# Side-chain replacements in a minibinder for YusO

The target is YusO, a putative HTH-type transcriptional regulator from Bacillota.

Target sequence: MTDTDRQKYFFRFGEIIMEIARKLHVELDEQNVPGITGSQFFVLRQICSRGRLTVSEVAEKLGVSLSAITALVDRLVKSGLVVRSRDEKDRRLVWLEATDKGRETMKSCMVGRKKVAEKYFSQLPEEDIQKLIDIYEKILSMIKSEEKRG

Starting binder sequence: PSKRDIIMEIFIQHLDAFQFLFDTMNQDLKEAGKDTPEHKEEAMKKVIKKMVKLMGKFTVATLRKN

Predicted complex (target, then binder):
């Protein structure tokens, strides 16, 4: 049996993110607009980012069952944040699109989430922030290089 | 947005994605009658693997947007 160092790094990173998320859960939840859960917000954000998506596309993107997404979408529709429509050519396709209220709710929740993140990011030394910037700039450069080939 | 703001956005996305997967896992276990420490530990390993995949997708998407 072999346990690679790479698998340990990825798993450990995931564990650290999990612990941070669980410790910050209350603070993040306090920033939600009343009546919306963190899971509902997360799905709403996915819909907002693409303009519109099918229910199947959301489930695939997030790696969860269609029934789990449908339940969350039902609540978003009931709250007036998302609208549902059937595709005119293929009635098996169900499109999701954010309403104006949905987009405003997403923006409001993001403002609060940025406050929570800023509380901790302001405590980091500037050199650590710069290291993170440098790493992501390298990744962005690789992405732009691939796009020029296309 | 500033580069610092972009990094905070990625961090927020990672936290929200993990909480979403964690909540979904717990609900699935409760509905199946498997809300035990053994089943939670096994399911958490799957959540962490899904999270690592999602974190990569969200990081790339956020960088391309900005």
């Amino acid at each position: 049996m072999t346990d690679t160092d790479r698998q340990k790094y990825f798993f450990r990173f995931g564990e650290i993110i999990m612990e941070i998320a669980r410790k910050l859960h209350v603070e993040l939840d306090e920033q939600n607009v009343p009546g919306i859960t963190g899971s509902q917000f997360f799905v709403l954000r996915q819909i907002c980012s693409r303009g519109r998506l099918t229910v199947s596309e959301v489930a695939e993107k997030l790696g969860v069952s269609l029934s789990a997404i449908t339940a969350l979408v039902d609540r978003l529709v009931k709250s007036g944040l998302v609208v549902r429509s059937r595709d005119e050519k293929d009635r098996r396709l169900v499109w999701l699109e954010a309403t104006d209220k949905g987009r405003e709710t997403m923006k409001s929740c993001m403002v609060g989430r940025k406050k929570v993140a800023e509380k901790y990011f302001s405590q980091l030394p500037e050199e650590d922030i710069q290291k993170l910037i440098d790493i992501y700039e390298k990744i962005l450069s690789m992405i732009k290089s691939e796009e020029k080939r296309g | 947005p500033s580069k610092r703001d972009i990094i905070m956005e990625i961090f927020i996305q990672h936290l929200d994605a993990f909480q979403f997967l964690f909540d979904t896992m717990n609900q699935d276990l409760k509905e199946a009658g498997k809300d035990t420490p053994e089943h939670k530990e096994e399911a958490m390993k799957k959540v962490i693997k899904k999270m690592v995949k999602l974190m990569g997708k969200f990081t790339v998407a956020t960088l391309r947007k900005n």

Every structure and every shift in binding described here comes from computation, with nothing measured in a laboratory.

## 1. F20Y and F58R

Q: Binder F20, on helix 1, nestles among target S39, F42, V43, L62, V64 and L72, while binder F58, on helix 2, meets target F42 and Q46. What does F20→Y/F58→R do?

A: The modelled interaction gets far weaker, and the mutant cannot be placed reliably. Added polarity near a greasy pocket may be responsible. The starting design remains the incumbent, the best so far.

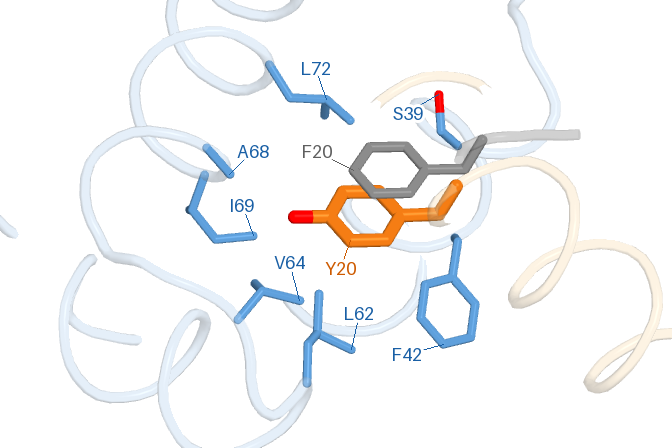
F20→Y beside target F42, L62 and V64, with the old side chain gray, the new one orange and target residues blue. These views use one predicted model apiece and draw its polar contacts as dashes; the text follows the consensus of the predictions, so the two can differ.

## 2. A17F and F20Y

Q: Binder A17 lies a turn from F20, and both touch target F42. How does A17→F/F20→Y fare?

A: The pair weakens the modelled interaction. Binder F17 finds no new partner, and Y20 loses target V43. Extra bulk or a buried hydroxyl could be the cost.

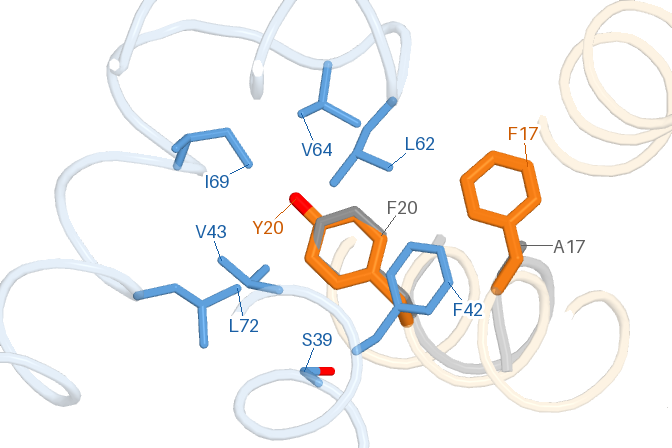
A17→F/F20→Y near target F42, V43 and L62.

## 3. F58Y

Q: Binder F58 rests against target F42 and Q46. What comes of adding a hydroxyl with F58→Y?

A: The modelled interaction gets weaker. Tyrosine keeps both neighbours and hydrogen-bonds to target Q46, so the local contacts do not explain the decline.

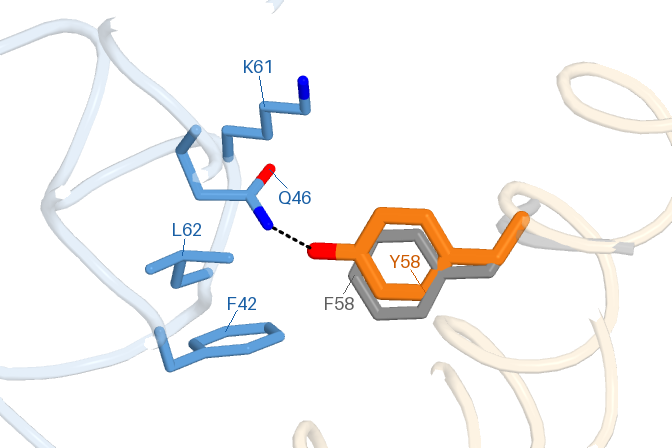
F58→Y beside target F42 and Q46.

## 4. F20H

Q: Binder F20 occupies the largely hydrophobic pocket around target V43, L62 and L72. What happens with F20→H?

A: This mutant's modelled interaction is much weaker. Histidine retains only target F42 and L62, suggesting that a smaller, polar ring fills the pocket poorly.

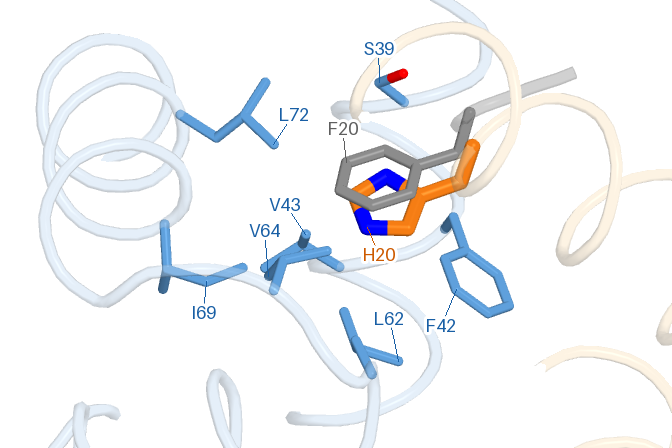
F20→H among target F42, V43, L62 and L72.

## 5. F11N

Q: On helix 1, binder F11 touches target I20 and F121. What follows from F11→N?

A: A weaker modelled interaction results. Asparagine keeps target F121 but loses I20, probably being too short and polar for this oily patch.

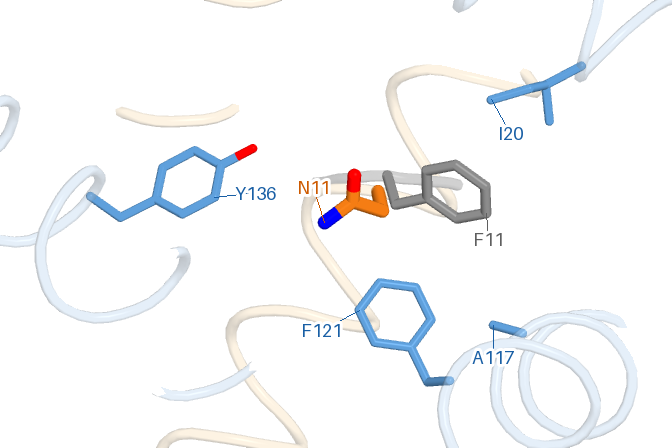
F11→N near target I20 and F121.

## 6. F20M and F58D

Q: Binder F20 and F58 both touch target F42, from different helices. How does F20→M/F58→D compare?

A: The modelled interaction weakens. Binder M20 misses target V64 and L72, while binder D58 trades its packing for a salt bridge to target K61. That charge pair apparently cannot make up for the lost rings.

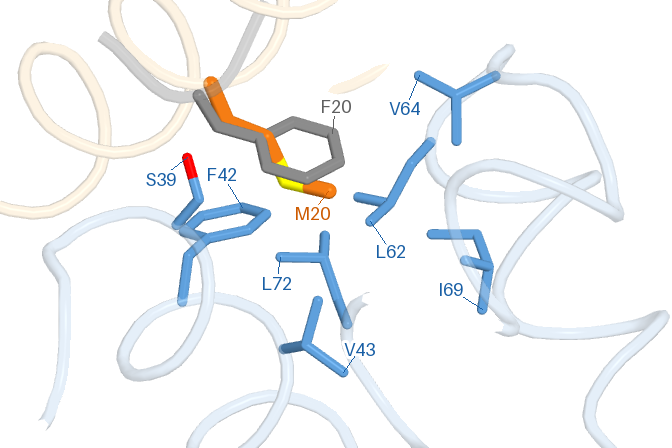
F20→M among target F42, V64 and L72.

## 7. L15V and I48L

Q: Binder L15, on helix 1, contacts target I20, A21 and L28, and binder I48, on helix 2, contacts target F11 and G14. What about L15→V/I48→L?

A: The modelled interaction is about the same, so the incumbent stays. Valine keeps only target A21, while leucine adds target E15. Both replacements may be tolerated, or their effects may cancel.

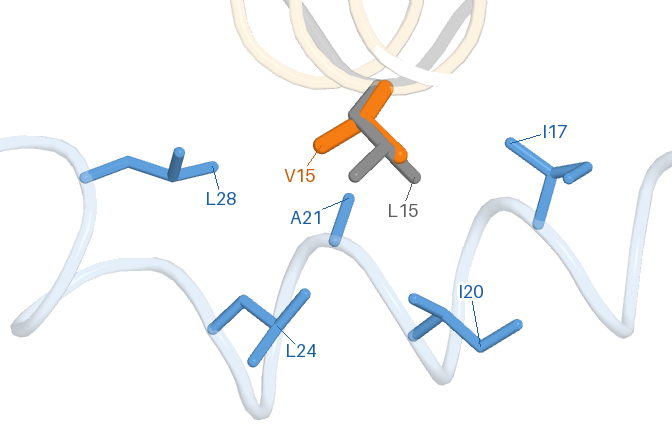
L15→V near target I20, A21 and L28.

## 8. F58S

Q: What happens when F58→S removes the binder ring lying against target F42 and Q46?

A: In the model, the interaction gets weaker. Serine makes no lasting contact with the target. Together with the tyrosine mutant, this suggests a preference for a large, wholly nonpolar side chain.

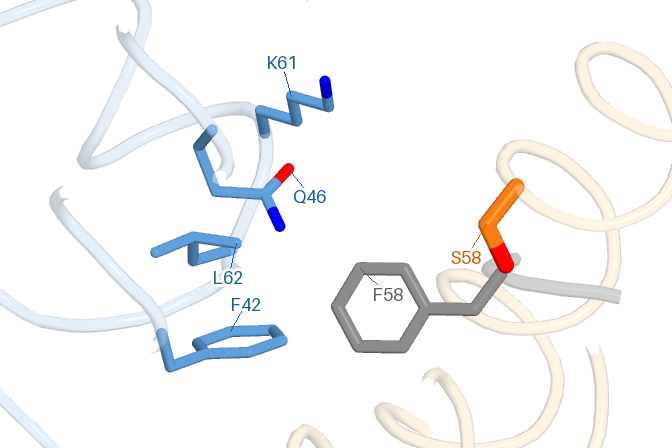
F58→S beside target F42 and Q46.

## 9. Q13L and A61E

Q: Binder Q13 leans on target R45, while binder A61, late in helix 2, has no regular target partner. What does Q13→L/A61→E bring?

A: The modelled interaction gets stronger, and this mutant becomes the incumbent. Leucine stays against target R45, perhaps suiting its hydrocarbon stem, and glutamate forms a salt bridge with target K61. Either or both could account for the gain.

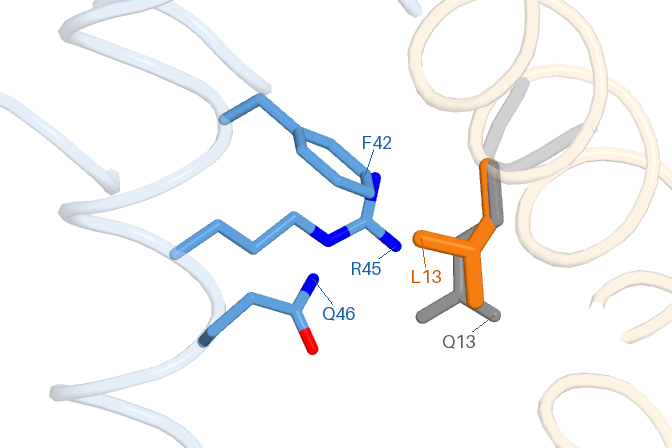
Q13→L beside target R45.

## 10. F18A

Q: Midway along helix 1, binder F18 touches target M18, A21 and R22. What is the effect of F18→A?

A: The modelled interaction becomes far stronger, and the replacement is kept. Alanine touches only target M18, but binder D16 gains a salt bridge to target R45, and binder F22 now reaches target M18. The bulky ring may have kept the helices from settling together.

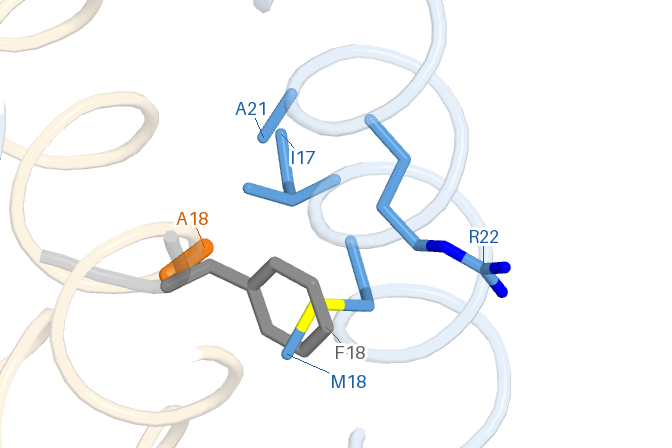
F18→A facing target M18, A21 and R22.

## 11. R4I and F22N

Q: Binder R4 pairs with the charge of target E118 and touches I129, while binder F22 covers target M18 and R22. How does R4→I/F22→N do?

A: The modelled interaction barely changes, and neither replacement is kept. Isoleucine loses the salt bridge but meets target F121 as well as I129, and asparagine loses target R22. A gain may be offsetting a loss.

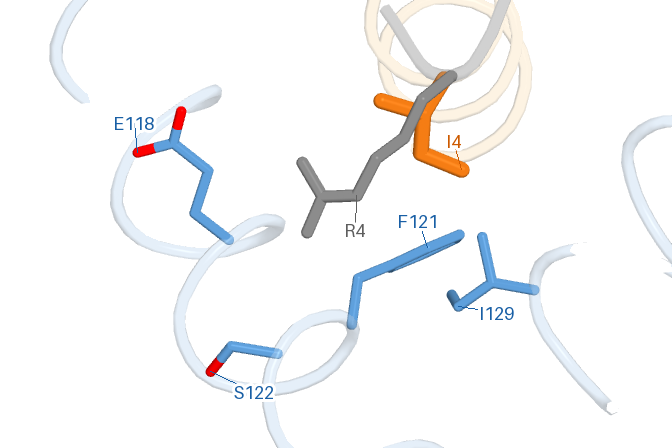
R4→I near target E118, F121 and I129.

## 12. I48W

Q: Binder I48 now sits against target F11, G14 and E15. What does I48→W do?

A: It leaves the modelled interaction much weaker. Tryptophan loses target G14, and binder L15 and F22 lose target L28 and R22, respectively. Since leucine seems tolerated here, the large ring probably wedges the surfaces apart.

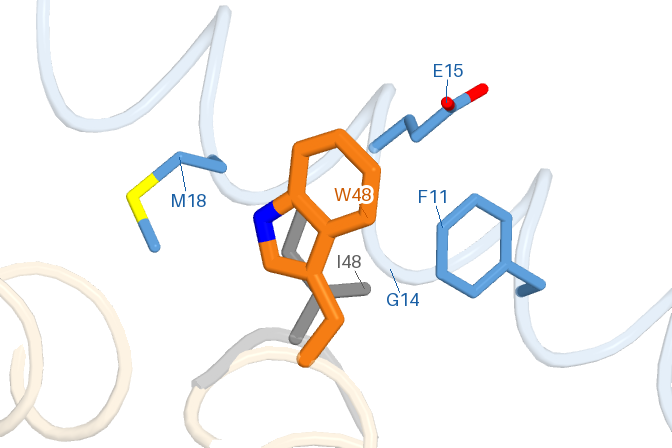
I48→W against target F11, G14 and E15.

## 13. E9Q and K50H

Q: Binder E9 grazes target R45, and binder K50 hydrogen-bonds to the backbone of target G63, in a loop. What comes of E9→Q/K50→H?

A: The modelled interaction holds roughly level, leaving the incumbent in place. Glutamine only brushes target R45 and K114, while histidine bonds to the backbone of target L62, plausibly an even trade.

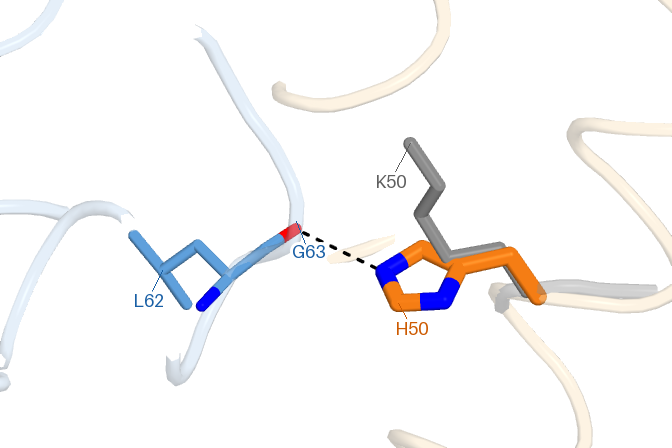
K50→H beside target L62 and G63.

## 14. A18Q and L63Y

Q: Binder A18 touches target M18, and binder L63, near the end of helix 2, meets target Y136, I139 and I143. What about A18→Q/L63→Y?

A: The modelled interaction weakens sharply. Glutamine merely skims target A21, tyrosine shifts to target L140, and binder D16 loses its bridge to target R45. Renewed crowding at position 18 would fit, though tyrosine may also contribute.

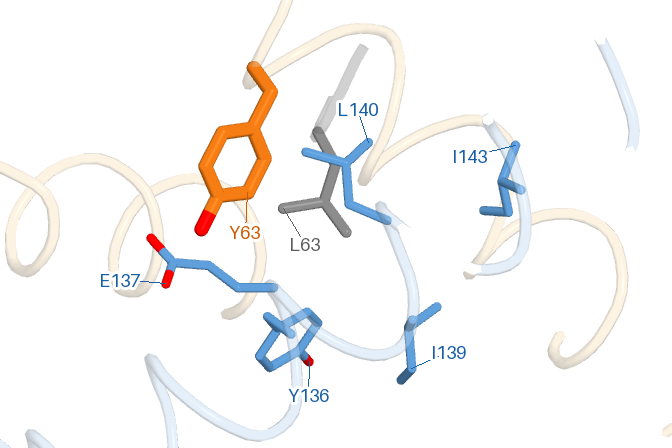
L63→Y near target Y136, I139, L140 and I143.

## 15. H14R and F22Q

Q: Binder H14 lightly contacts target I17 and Y136, while binder F22 lies across target M18 and R22. How does H14→R/F22→Q fare?

A: The modelled interaction comes out weaker. Arginine hydrogen-bonds to target Y136 and glutamine to target R22, but binder D16 loses its bridge to target R45. The new bonds may not repay the cost of taking polar groups out of water.

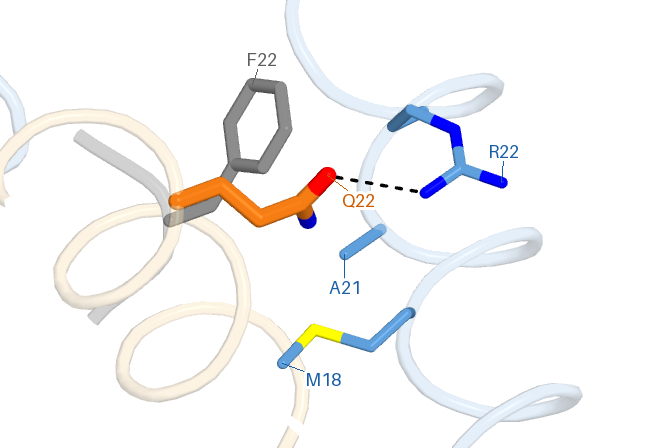
F22→Q beside target M18 and R22.

## 16. R4I and Q19N

Q: Binder R4 contacts target E118 and I129, and binder Q19 rests on target H25. What happens with R4→I/Q19→N?

A: A stronger modelled interaction makes this the incumbent. Asparagine hydrogen-bonds to target R22 and the backbone of A21. Isoleucine meets target F121 and I129, and binder D5 forms a salt bridge with target K114. Mutant 11 shares R4→I without a gain, which hints at a role for binder N19, but neither replacement is tested alone.

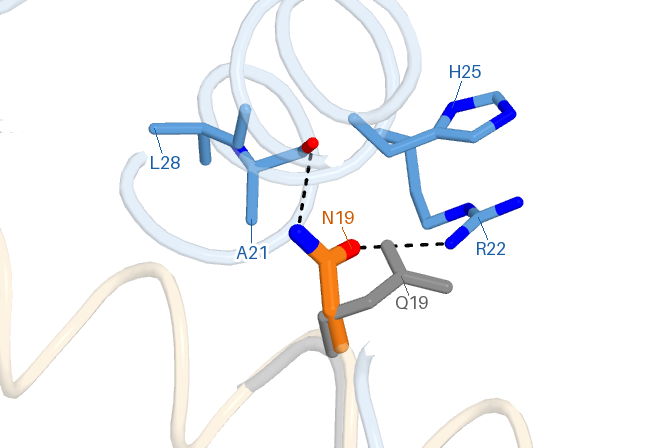
Q19→N near target A21, R22 and H25.

## 17. I10L and M51L

Q: Binder I10 touches target Y136, and binder M51, on helix 2, spans target G14, I17 and M18. What does I10→L/M51→L change?

A: The modelled interaction is essentially unchanged, so the incumbent stands. Binder L10 keeps target Y136, and binder L51 loses only target G14. Similarly sized hydrophobic side chains appear to serve about equally.

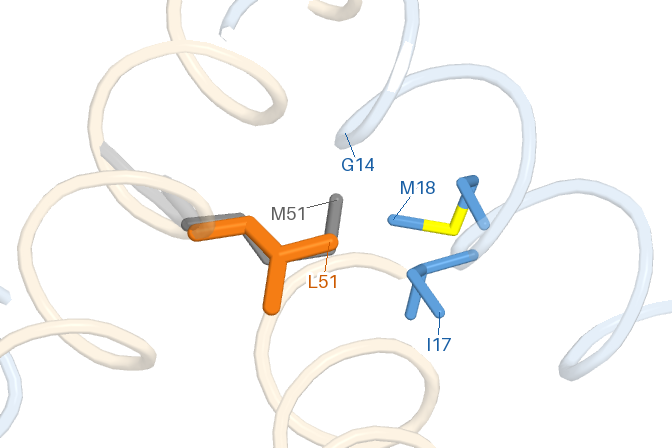
M51→L beside target G14, I17 and M18.

## What YusO wants from a binder

The best design carries R4→I/Q13→L/F18→A/Q19→N/A61→E, and its modelled interaction is far stronger than that of the start.

Final binder sequence: PSKIDIIMEIFILHLDAANFLFDTMNQDLKEAGKDTPEHKEEAMKKVIKKMVKLMGKFTVETLRKN

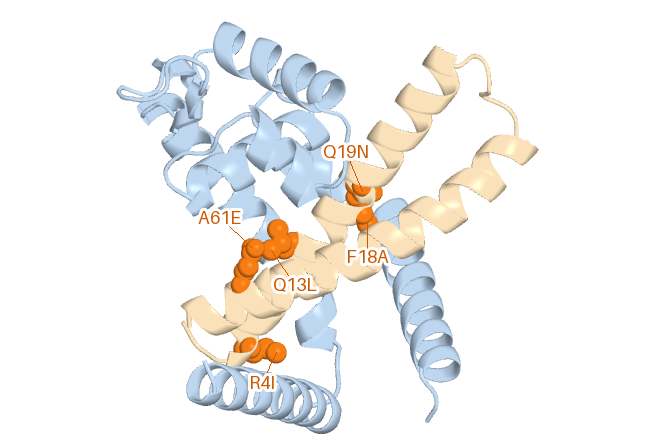
The final complex, with the target pale blue, the binder pale orange and side chains that differ from the start as orange spheres.

The predictions favor an interface carried by phenylalanines at binder positions 11, 20 and 58. These respectively cover target I20 and F121, fill the pocket around target V43 and L62, and lie against target F42 and Q46. They also favor a small residue at binder position 18 and a medium aliphatic one at 48.

Around that core, the favored binder combinations are L13 with E61, facing target R45 and K61, and I4 with N19, adding hydrophobic contact and hydrogen bonds. Each is supported only as a pair.

The predictions argue against polar replacements for the anchoring phenylalanines and against large rings at binder positions 18 and 48. A new hydrogen bond or salt bridge is no guarantee of stronger predicted binding, especially where it costs hydrophobic packing.